Researcher: A phenylalanine on a loop marks this site on the endodeoxyribonuclease RusA from Collinsella, and our binder is a nanobody.

Target sequence: MARRELIDRLEFFIPTNRVAKNGRKQGMDGLNEIVRQSRGNVHLANKRKYENERHVAKYALEAMKEAGWVADERLCFVELTFIEPDKRRDDDNVFAGAKYILDALCRPHPRGGRIIHSNGVGAFFDDDPFHVALHCKRGEPDKQNPGVRVRITRMVEDGS

Starting nanobody: EVQLVESGGGLVRAGGSLRLSCAASLRTSTFNINGMGWFRQDPGKEREFVAAIQWEFGFTSYPDSVKGRFTISKDNARNAVYLQMNNLKPEDTAVYYCAVALISLDPSTAPIYWGQGTQVTVSS

Predicted structure:
Amino acid sequence: MARRELIDRLEFFIPTNRVAKNGRKQGMDGLNEIVRQSRGNVHLANKRKYENERHVAKYALEAMKEAGWVADERLCFVELTFIEPDKRRDDDNVFAGAKYILDALCRPHPRGGRIIHSNGVGAFFDDDPFHVALHCKRGEPDKQNPGVRVRITRMVEDGS
Amino acid sequence: EVQLVESGGGLVRAGGSLRLSCAASLRTSTFNINGMGWFRQDPGKEREFVAAIQWEFGFTSYPDSVKGRFTISKDNARNAVYLQMNNLKPEDTAVYYCAVALISLDPSTAPIYWGQGTQVTVSS
Repeated sequence: MARRELIDRLEFFIPTNRVAKNGRKQGMDGLNEIVRQSRGNVHLANKRKYENERHVAKYALEAMKEAGWVADERLCFVELTFIEPDKRRDDDNVFAGAKYILDALCRPHPRGGRIIHSNGVGAFFDDDPFHVALHCKRGEPDKQNPGVRVRITRMVEDGS
Repeated sequence: EVQLVESGGGLVRAGGSLRLSCAASLRTSTFNINGMGWFRQDPGKEREFVAAIQWEFGFTSYPDSVKGRFTISKDNARNAVYLQMNNLKPEDTAVYYCAVALISLDPSTAPIYWGQGTQVTVSS
């Protein structure tokens, strides 16, 4: 890792993986989708969560490979910009997606005889507030290309 | 600029419970709370992560050593965090430190402030 005072940055876009029957693109799973899945069947809810994490991981991994990004223990500022097709969903609904996005970006690590974040690509070491400074915002709506823009900046220690 | 007021430590027998509290006072409005949590440390050892809660969305994090026994919660109005510690073991004996992770977006900074620590002792 370079010791110069540079801010390492990783940026990529995750296009939505949710399309209505009529072909219209929808925002990625939010709170309403997550709750609905949890009420139905725990196996189906786990399957959908896994699918979302794999979807995020695909785009994150491609960006990491292109940039030569390798995680370290530095604090990461993670900005998630949610691009919805319209303004109908409120922020609490939309930003619920932050959890599975962070899970997919975190490195796998052991817990109680199993590996947590097993789908994680390892863009950062841990997703707690002492390793990740999370900021979620909305961008301009886009019917053609809804999704989530991710920006990860490693915070450089400039003397403290 | 930031003051942390910790309470709730003490001596308890194995199998017992304790509840730690920590409130953050922010002197200015330039920082928001990104999250709060607890760490612990025995003399001569590295400080160990115990629990954290992400402030806006409530995501919680625990290491395996305490998961299922410890529960972190928050009170947004008081900028306070609580650690309920159940089924305590002698291995949980340590000084427990409250920590607050702050965030500012302009300029982008994310400082961490630490409490003075409170002793938790679990006797067999």

Numbering runs sequentially along each chain, with no antibody scheme. How do the two meet?

Modeller: Target Phe130 lies against binder Phe39, Ala52, Ala99, Ala101 and Ile112, while the binder's CDR1 and CDR2 reach the nearby strand, Val132 to Cys136. All structures and outcomes here are computed predictions, with nothing measured experimentally.

Researcher: The first round changes binder Gly37 to Asp, Ile103 to Arg and Leu105 to Ile. Gly37 grazes target Phe130, Ile103 contacts Phe77 and Ala133, and Leu105 contacts Phe77 and His135. What happens?

Modeller: The variant ranks far lower than the start, with no reliable placement on the target. Two new charges beside hydrophobic surface may be costly, but the substitutions cannot be separated.

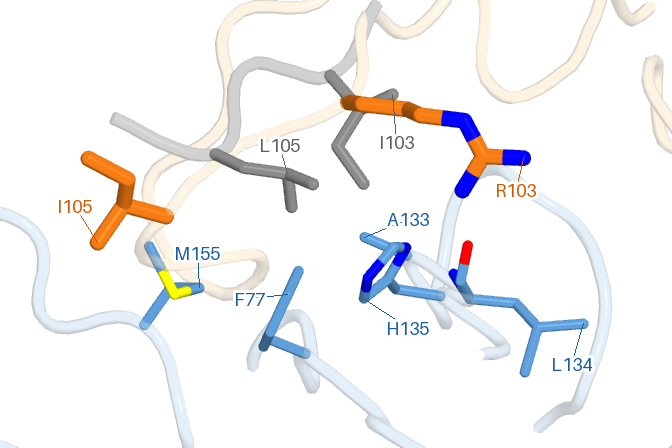
Ile103 to Arg and Leu105 to Ile, overlaid on the earlier pose near Phe77, Ala133 and His135, with old side chains gray, new ones orange and target residues blue. These views use one predicted model apiece and draw its polar contacts as dashes; the text follows the consensus of the predictions, so the two can differ.

Researcher: What about Gln54 to Tyr with Ala110 to Asn? Gln54 rests on target Pro129, and Ala110 on Leu75.

Modeller: Predicted affinity rises, making this the current lead. Tyr54 spreads across target Leu102, Leu134, Val132 and Asp127 to Pro129, hydrogen bonding to the backbone of Asp127, Asp128 and Val132. Asn110 adds Phe77. A ring with a polar tip plausibly suits this mixed surface, though either substitution could contribute.

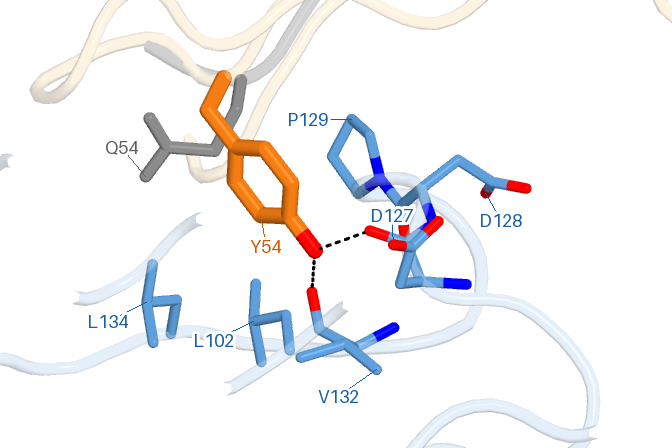
Gln54 to Tyr beside target Leu102, Asp127, Asp128, Pro129, Val132 and Leu134.

Researcher: Next come Gly35 to Leu and Val100 to Tyr. The old residues only brush target Pro129 and Phe130, respectively.

Modeller: This pair underperforms badly in silico and yields no trustworthy complex. Both add bulk, which might crowd the target loop or distort the binder's own loops.

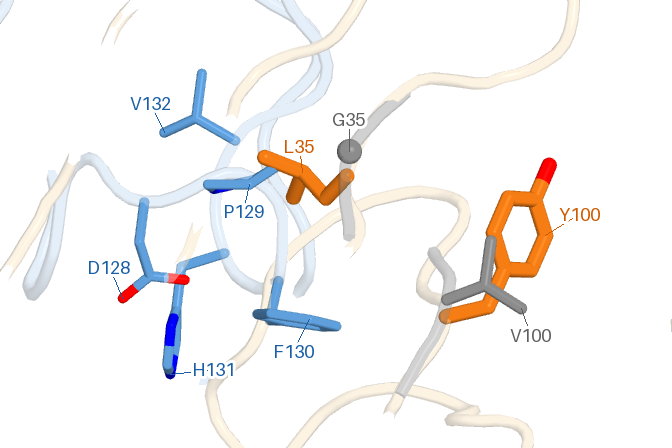
Gly35 to Leu and Val100 to Tyr, overlaid on the earlier pose near target Pro129 and Phe130.

Researcher: And Phe57 to Tyr alone? That CDR2 ring touches target Phe95, Leu134 and Cys136.

Modeller: Computed binding goes up, and the variant becomes the current lead. Tyr57 gives up Phe95 but keeps Leu134 and Cys136, adding a hydrogen bond to the Cys136 backbone. The hydroxyl probably anchors the ring to the strand.

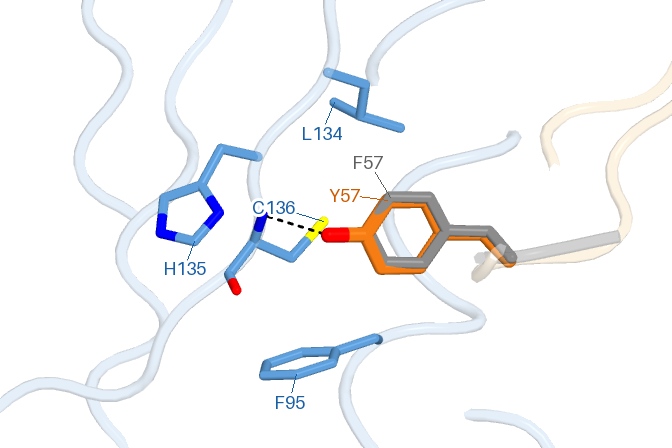
Phe57 to Tyr beside target Phe95, Leu134, His135 and Cys136.

Researcher: Consider Asn34 to Gln with Ala101 to Val. Asn34 hydrogen bonds to the target backbone at Pro129, Val132 and Leu134, and Ala101 meets Phe130.

Modeller: The combination is predicted to be strongly deleterious, leaving the binding mode uncertain. A longer amide could overshoot its backbone partners, or valine could crowd Phe130.

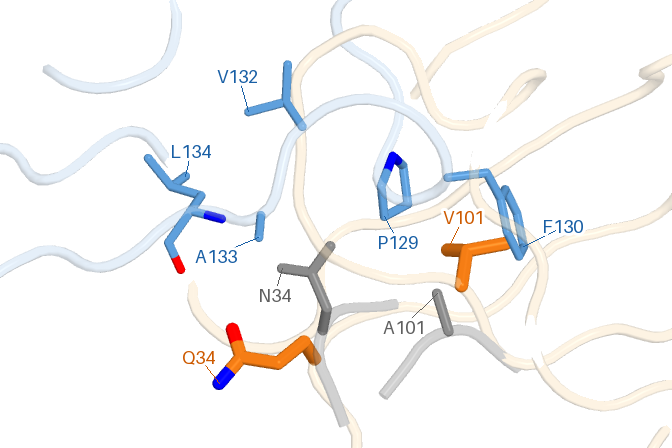
Asn34 to Gln and Ala101 to Val, overlaid on the earlier pose near target Pro129, Phe130, Val132 and Leu134.

Researcher: How do Phe59 to Tyr and Ile112 to Val fare? Phe59 lies against target Ala96, Ala98, Lys99 and Leu134, and Ile112 against Phe130.

Modeller: They rank far below the current lead, without a dependable pose. Perhaps the hydroxyl fits poorly against the helix, or valine covers too little of Phe130.

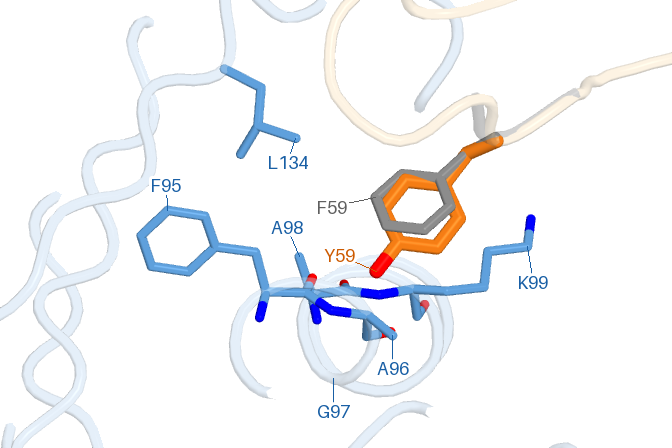
Phe59 to Tyr, overlaid on the earlier pose near target Ala96, Ala98, Lys99 and Leu134.

Researcher: Now take Gly37 to Tyr and Tyr57 to Trp. Gly37 skims target Phe130, while Tyr57 holds Leu134 and Cys136.

Modeller: Predicted affinity falls, and the nanobody docks differently. Tyr37 reaches target Pro108 and Ile115, and Trp57 meets Val70, Ala71, Arg107 and Phe125. The original arrangement may lack room for one or both larger residues.

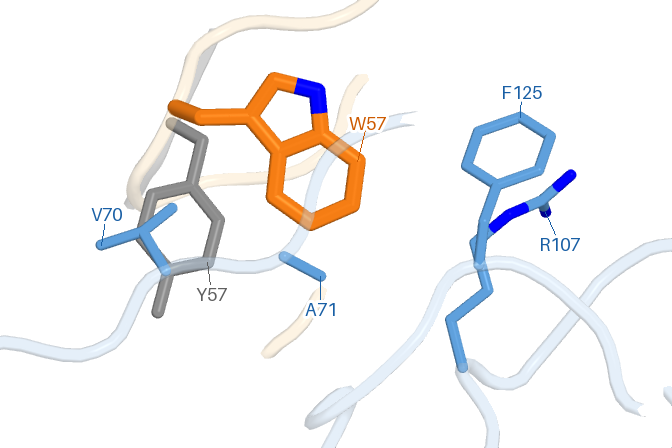
Tyr57 to Trp, with the old binder overlaid on the new pose, near target Val70, Ala71, Arg107 and Phe125.

Researcher: What of Ser61 to Lys, Val100 to Thr and Ile103 to Asp? All make faint contact: Ser61 with target Asp127 and Asp128, Val100 with Phe130, and Ile103 with Ala133 and Leu134.

Modeller: Computed binding drops sharply, and no convincing complex emerges. Both charged replacements at 103 belong to variants that fare badly, hinting at a hydrophobic preference, but neither appears alone.

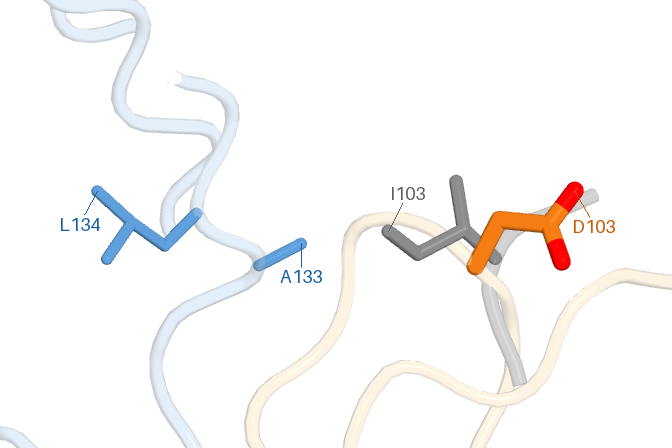
Ile103 to Asp, overlaid on the earlier pose near target Ala133 and Leu134.

Researcher: Suppose the only substitution is Asn34 to Asp, where the amide bonds to the target backbone at Pro129, Val132 and Leu134.

Modeller: It ranks lower. Asp34 still touches Pro129 and Ala133, but of those hydrogen bonds only the one to Leu134 survives. Aspartate has asparagine's shape without its side-chain donor, so it probably cannot satisfy the backbone carbonyls.

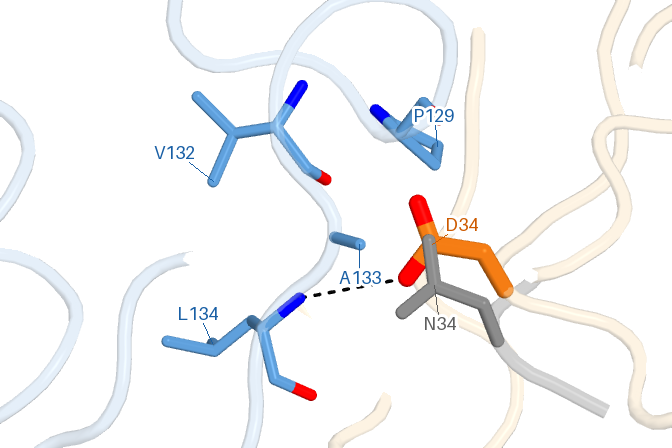
Asn34 to Asp beside target Pro129, Val132, Ala133 and Leu134.

Researcher: And Tyr57 to Thr? The tyrosine covers target Leu134 and bonds to the Cys136 backbone.

Modeller: Predicted affinity falls steeply. Thr57 hardly reaches either residue, and binder Tyr54 loses its bond to Val132. A hydroxyl seems of little use without the ring to position it.

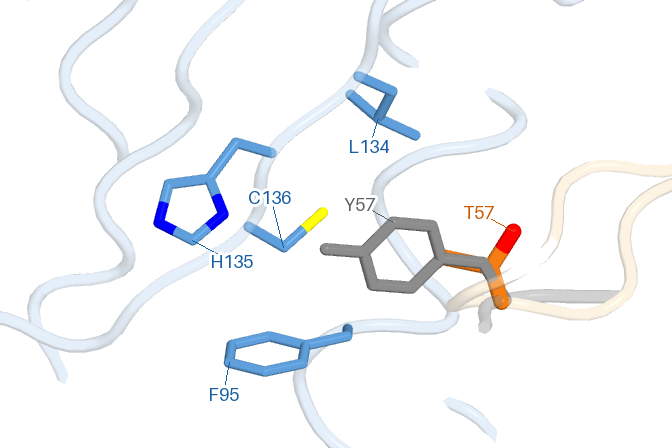
Tyr57 to Thr beside target Phe95, Leu134, His135 and Cys136.

Researcher: What does Ala99 to Phe do? The binder's alanine sits against target Phe130.

Modeller: It underperforms by a wide margin in silico. Phe99 still meets Phe130, and binder Trp114 joins it, but binder Ala52 and Ala101 lose their contact. The ring likely displaces Phe130 from a snug pocket.

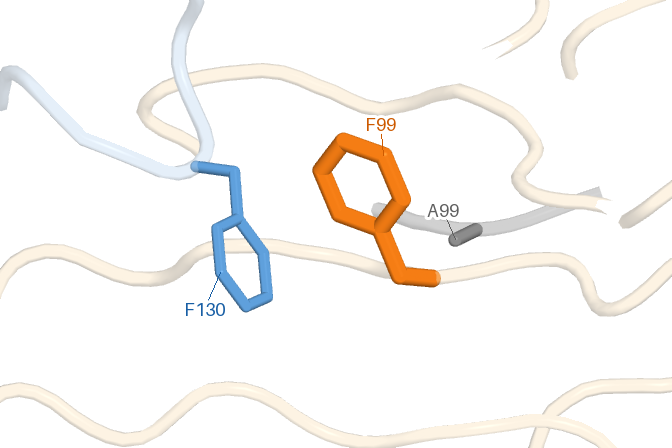
Ala99 to Phe beside target Phe130.

Researcher: In CDR3, take Pro107 to Arg, Pro111 to Lys and Ile112 to Lys. Pro107 grazes target Phe77, Pro111 has no consistent partner, and Ile112 touches Phe130.

Modeller: The set is predicted to be beneficial and becomes the current lead. Arg107 lies against Phe77 and hydrogen bonds to His135. Lys111 contacts Asp158 and bonds to Ser160, while Lys112 keeps Phe130. Binder Asn34 and Tyr54 lose some backbone bonds, though Tyr54 gains a bond to the Asp127 side chain. Positive charge may suit the target's acidic tail, and removing prolines may free the loop, but the credit is shared.

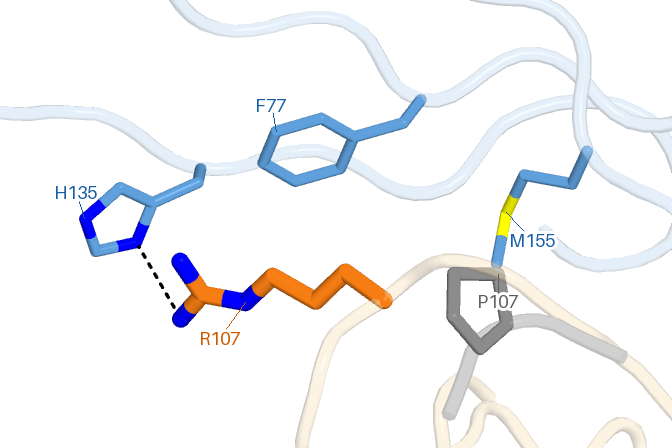
Pro107 to Arg beside target Phe77, His135 and Met155.

Researcher: How about Tyr57 to Lys? The ring now spans target Leu134, His135 and Cys136, with its backbone bond intact.

Modeller: Computed binding goes down. Lys57 retains only a contact with Cys136, without the hydrogen bond. A flexible chain apparently cannot replace the ring's broad face.

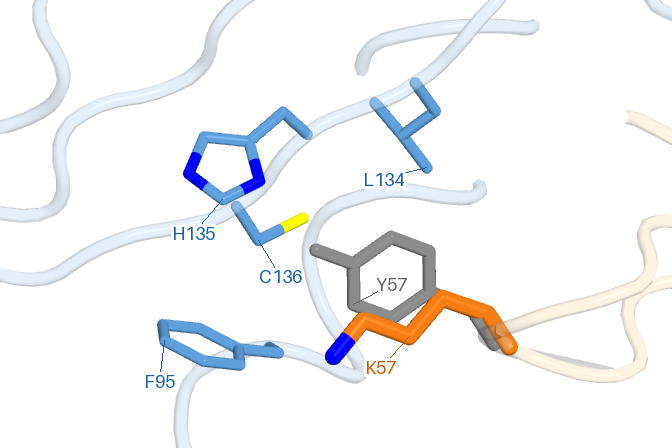
Tyr57 to Lys beside target Phe95, Leu134, His135 and Cys136.

Researcher: Then Phe31 to Arg and Asn110 to His? Phe31 touches target Asp158, and Asn110 touches Leu75 while pairing backbone to backbone with Val156 and Asp158.

Modeller: Together they are predicted to be neutral, so the current lead stays. Arg31 forms a salt bridge with Asp158, and His110 keeps the pairing while adding Met155 and Glu157. The new contacts do not explain the unchanged ranking.

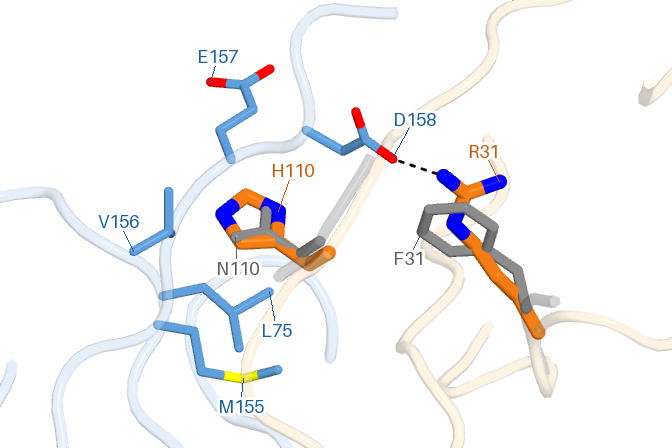
Asn110 to His and Phe31 to Arg beside target Leu75 and Met155 to Asp158.

Researcher: And Ala99 to Tyr with Thr109 to Lys? Ala99 contacts target Phe130, and Thr109 contacts Val156.

Modeller: That variant ranks lower. Tyr99 still meets Phe130, Lys109 only skims Met155, Val156 and Asp158, and binder Ser61 loses its bond to the Asp127 backbone. Crowding at 99 would fit the phenylalanine result, though the weakened Val156 contact could also matter.

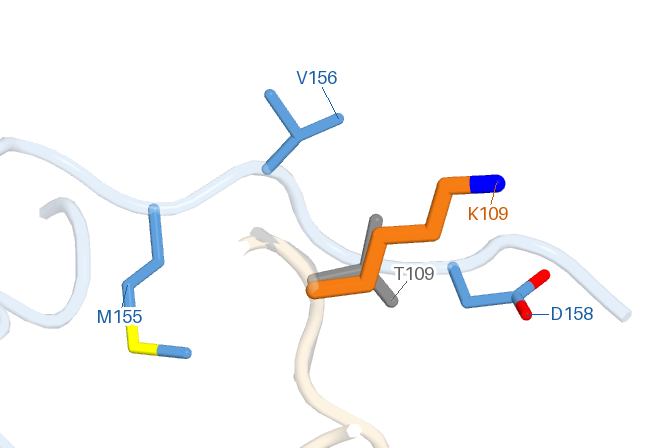
Thr109 to Lys beside target Met155, Val156 and Asp158.

Researcher: Which design comes out best overall?

Modeller: The one carrying Gln54 to Tyr, Phe57 to Tyr, Pro107 to Arg, Ala110 to Asn, Pro111 to Lys and Ile112 to Lys. It ranks far above the start, with a confidently predicted interface.

Final nanobody: EVQLVESGGGLVRAGGSLRLSCAASLRTSTFNINGMGWFRQDPGKEREFVAAIYWEYGFTSYPDSVKGRFTISKDNARNAVYLQMNNLKPEDTAVYYCAVALISLDRSTNKKYWGQGTQVTVSS

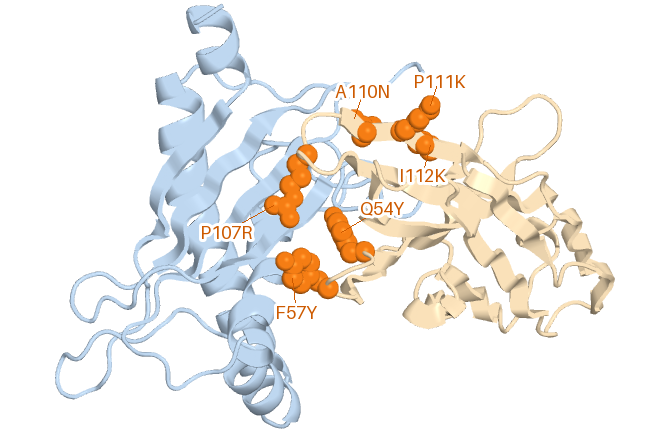
The final complex, with the target pale blue, the binder pale orange and side chains that differ from the start as orange spheres.

Researcher: So what does this target want from a binder?

Modeller: The predictions favor a pocket for target Phe130 lined by binder Phe39 and small alanines at 52, 99 and 101. Along the neighboring loop and strand, they favor side chains that hydrogen bond to the backbone: asparagine at binder position 34 and tyrosines at 54 and 57. Binder Phe59 covers the helix, Ile103 covers Ala133, and Asp64 pairs with target Arg111. In CDR3, basic residues at 107, 111 and 112 are favored as a group, with the loop's backbone paired to the target's tail.

The clearest things to avoid are a ring at 99, aspartate at 34 and loss of the ring at 57. Bulk at 35 or 37 and charge at 103 also look risky, though that evidence comes only from combined substitutions.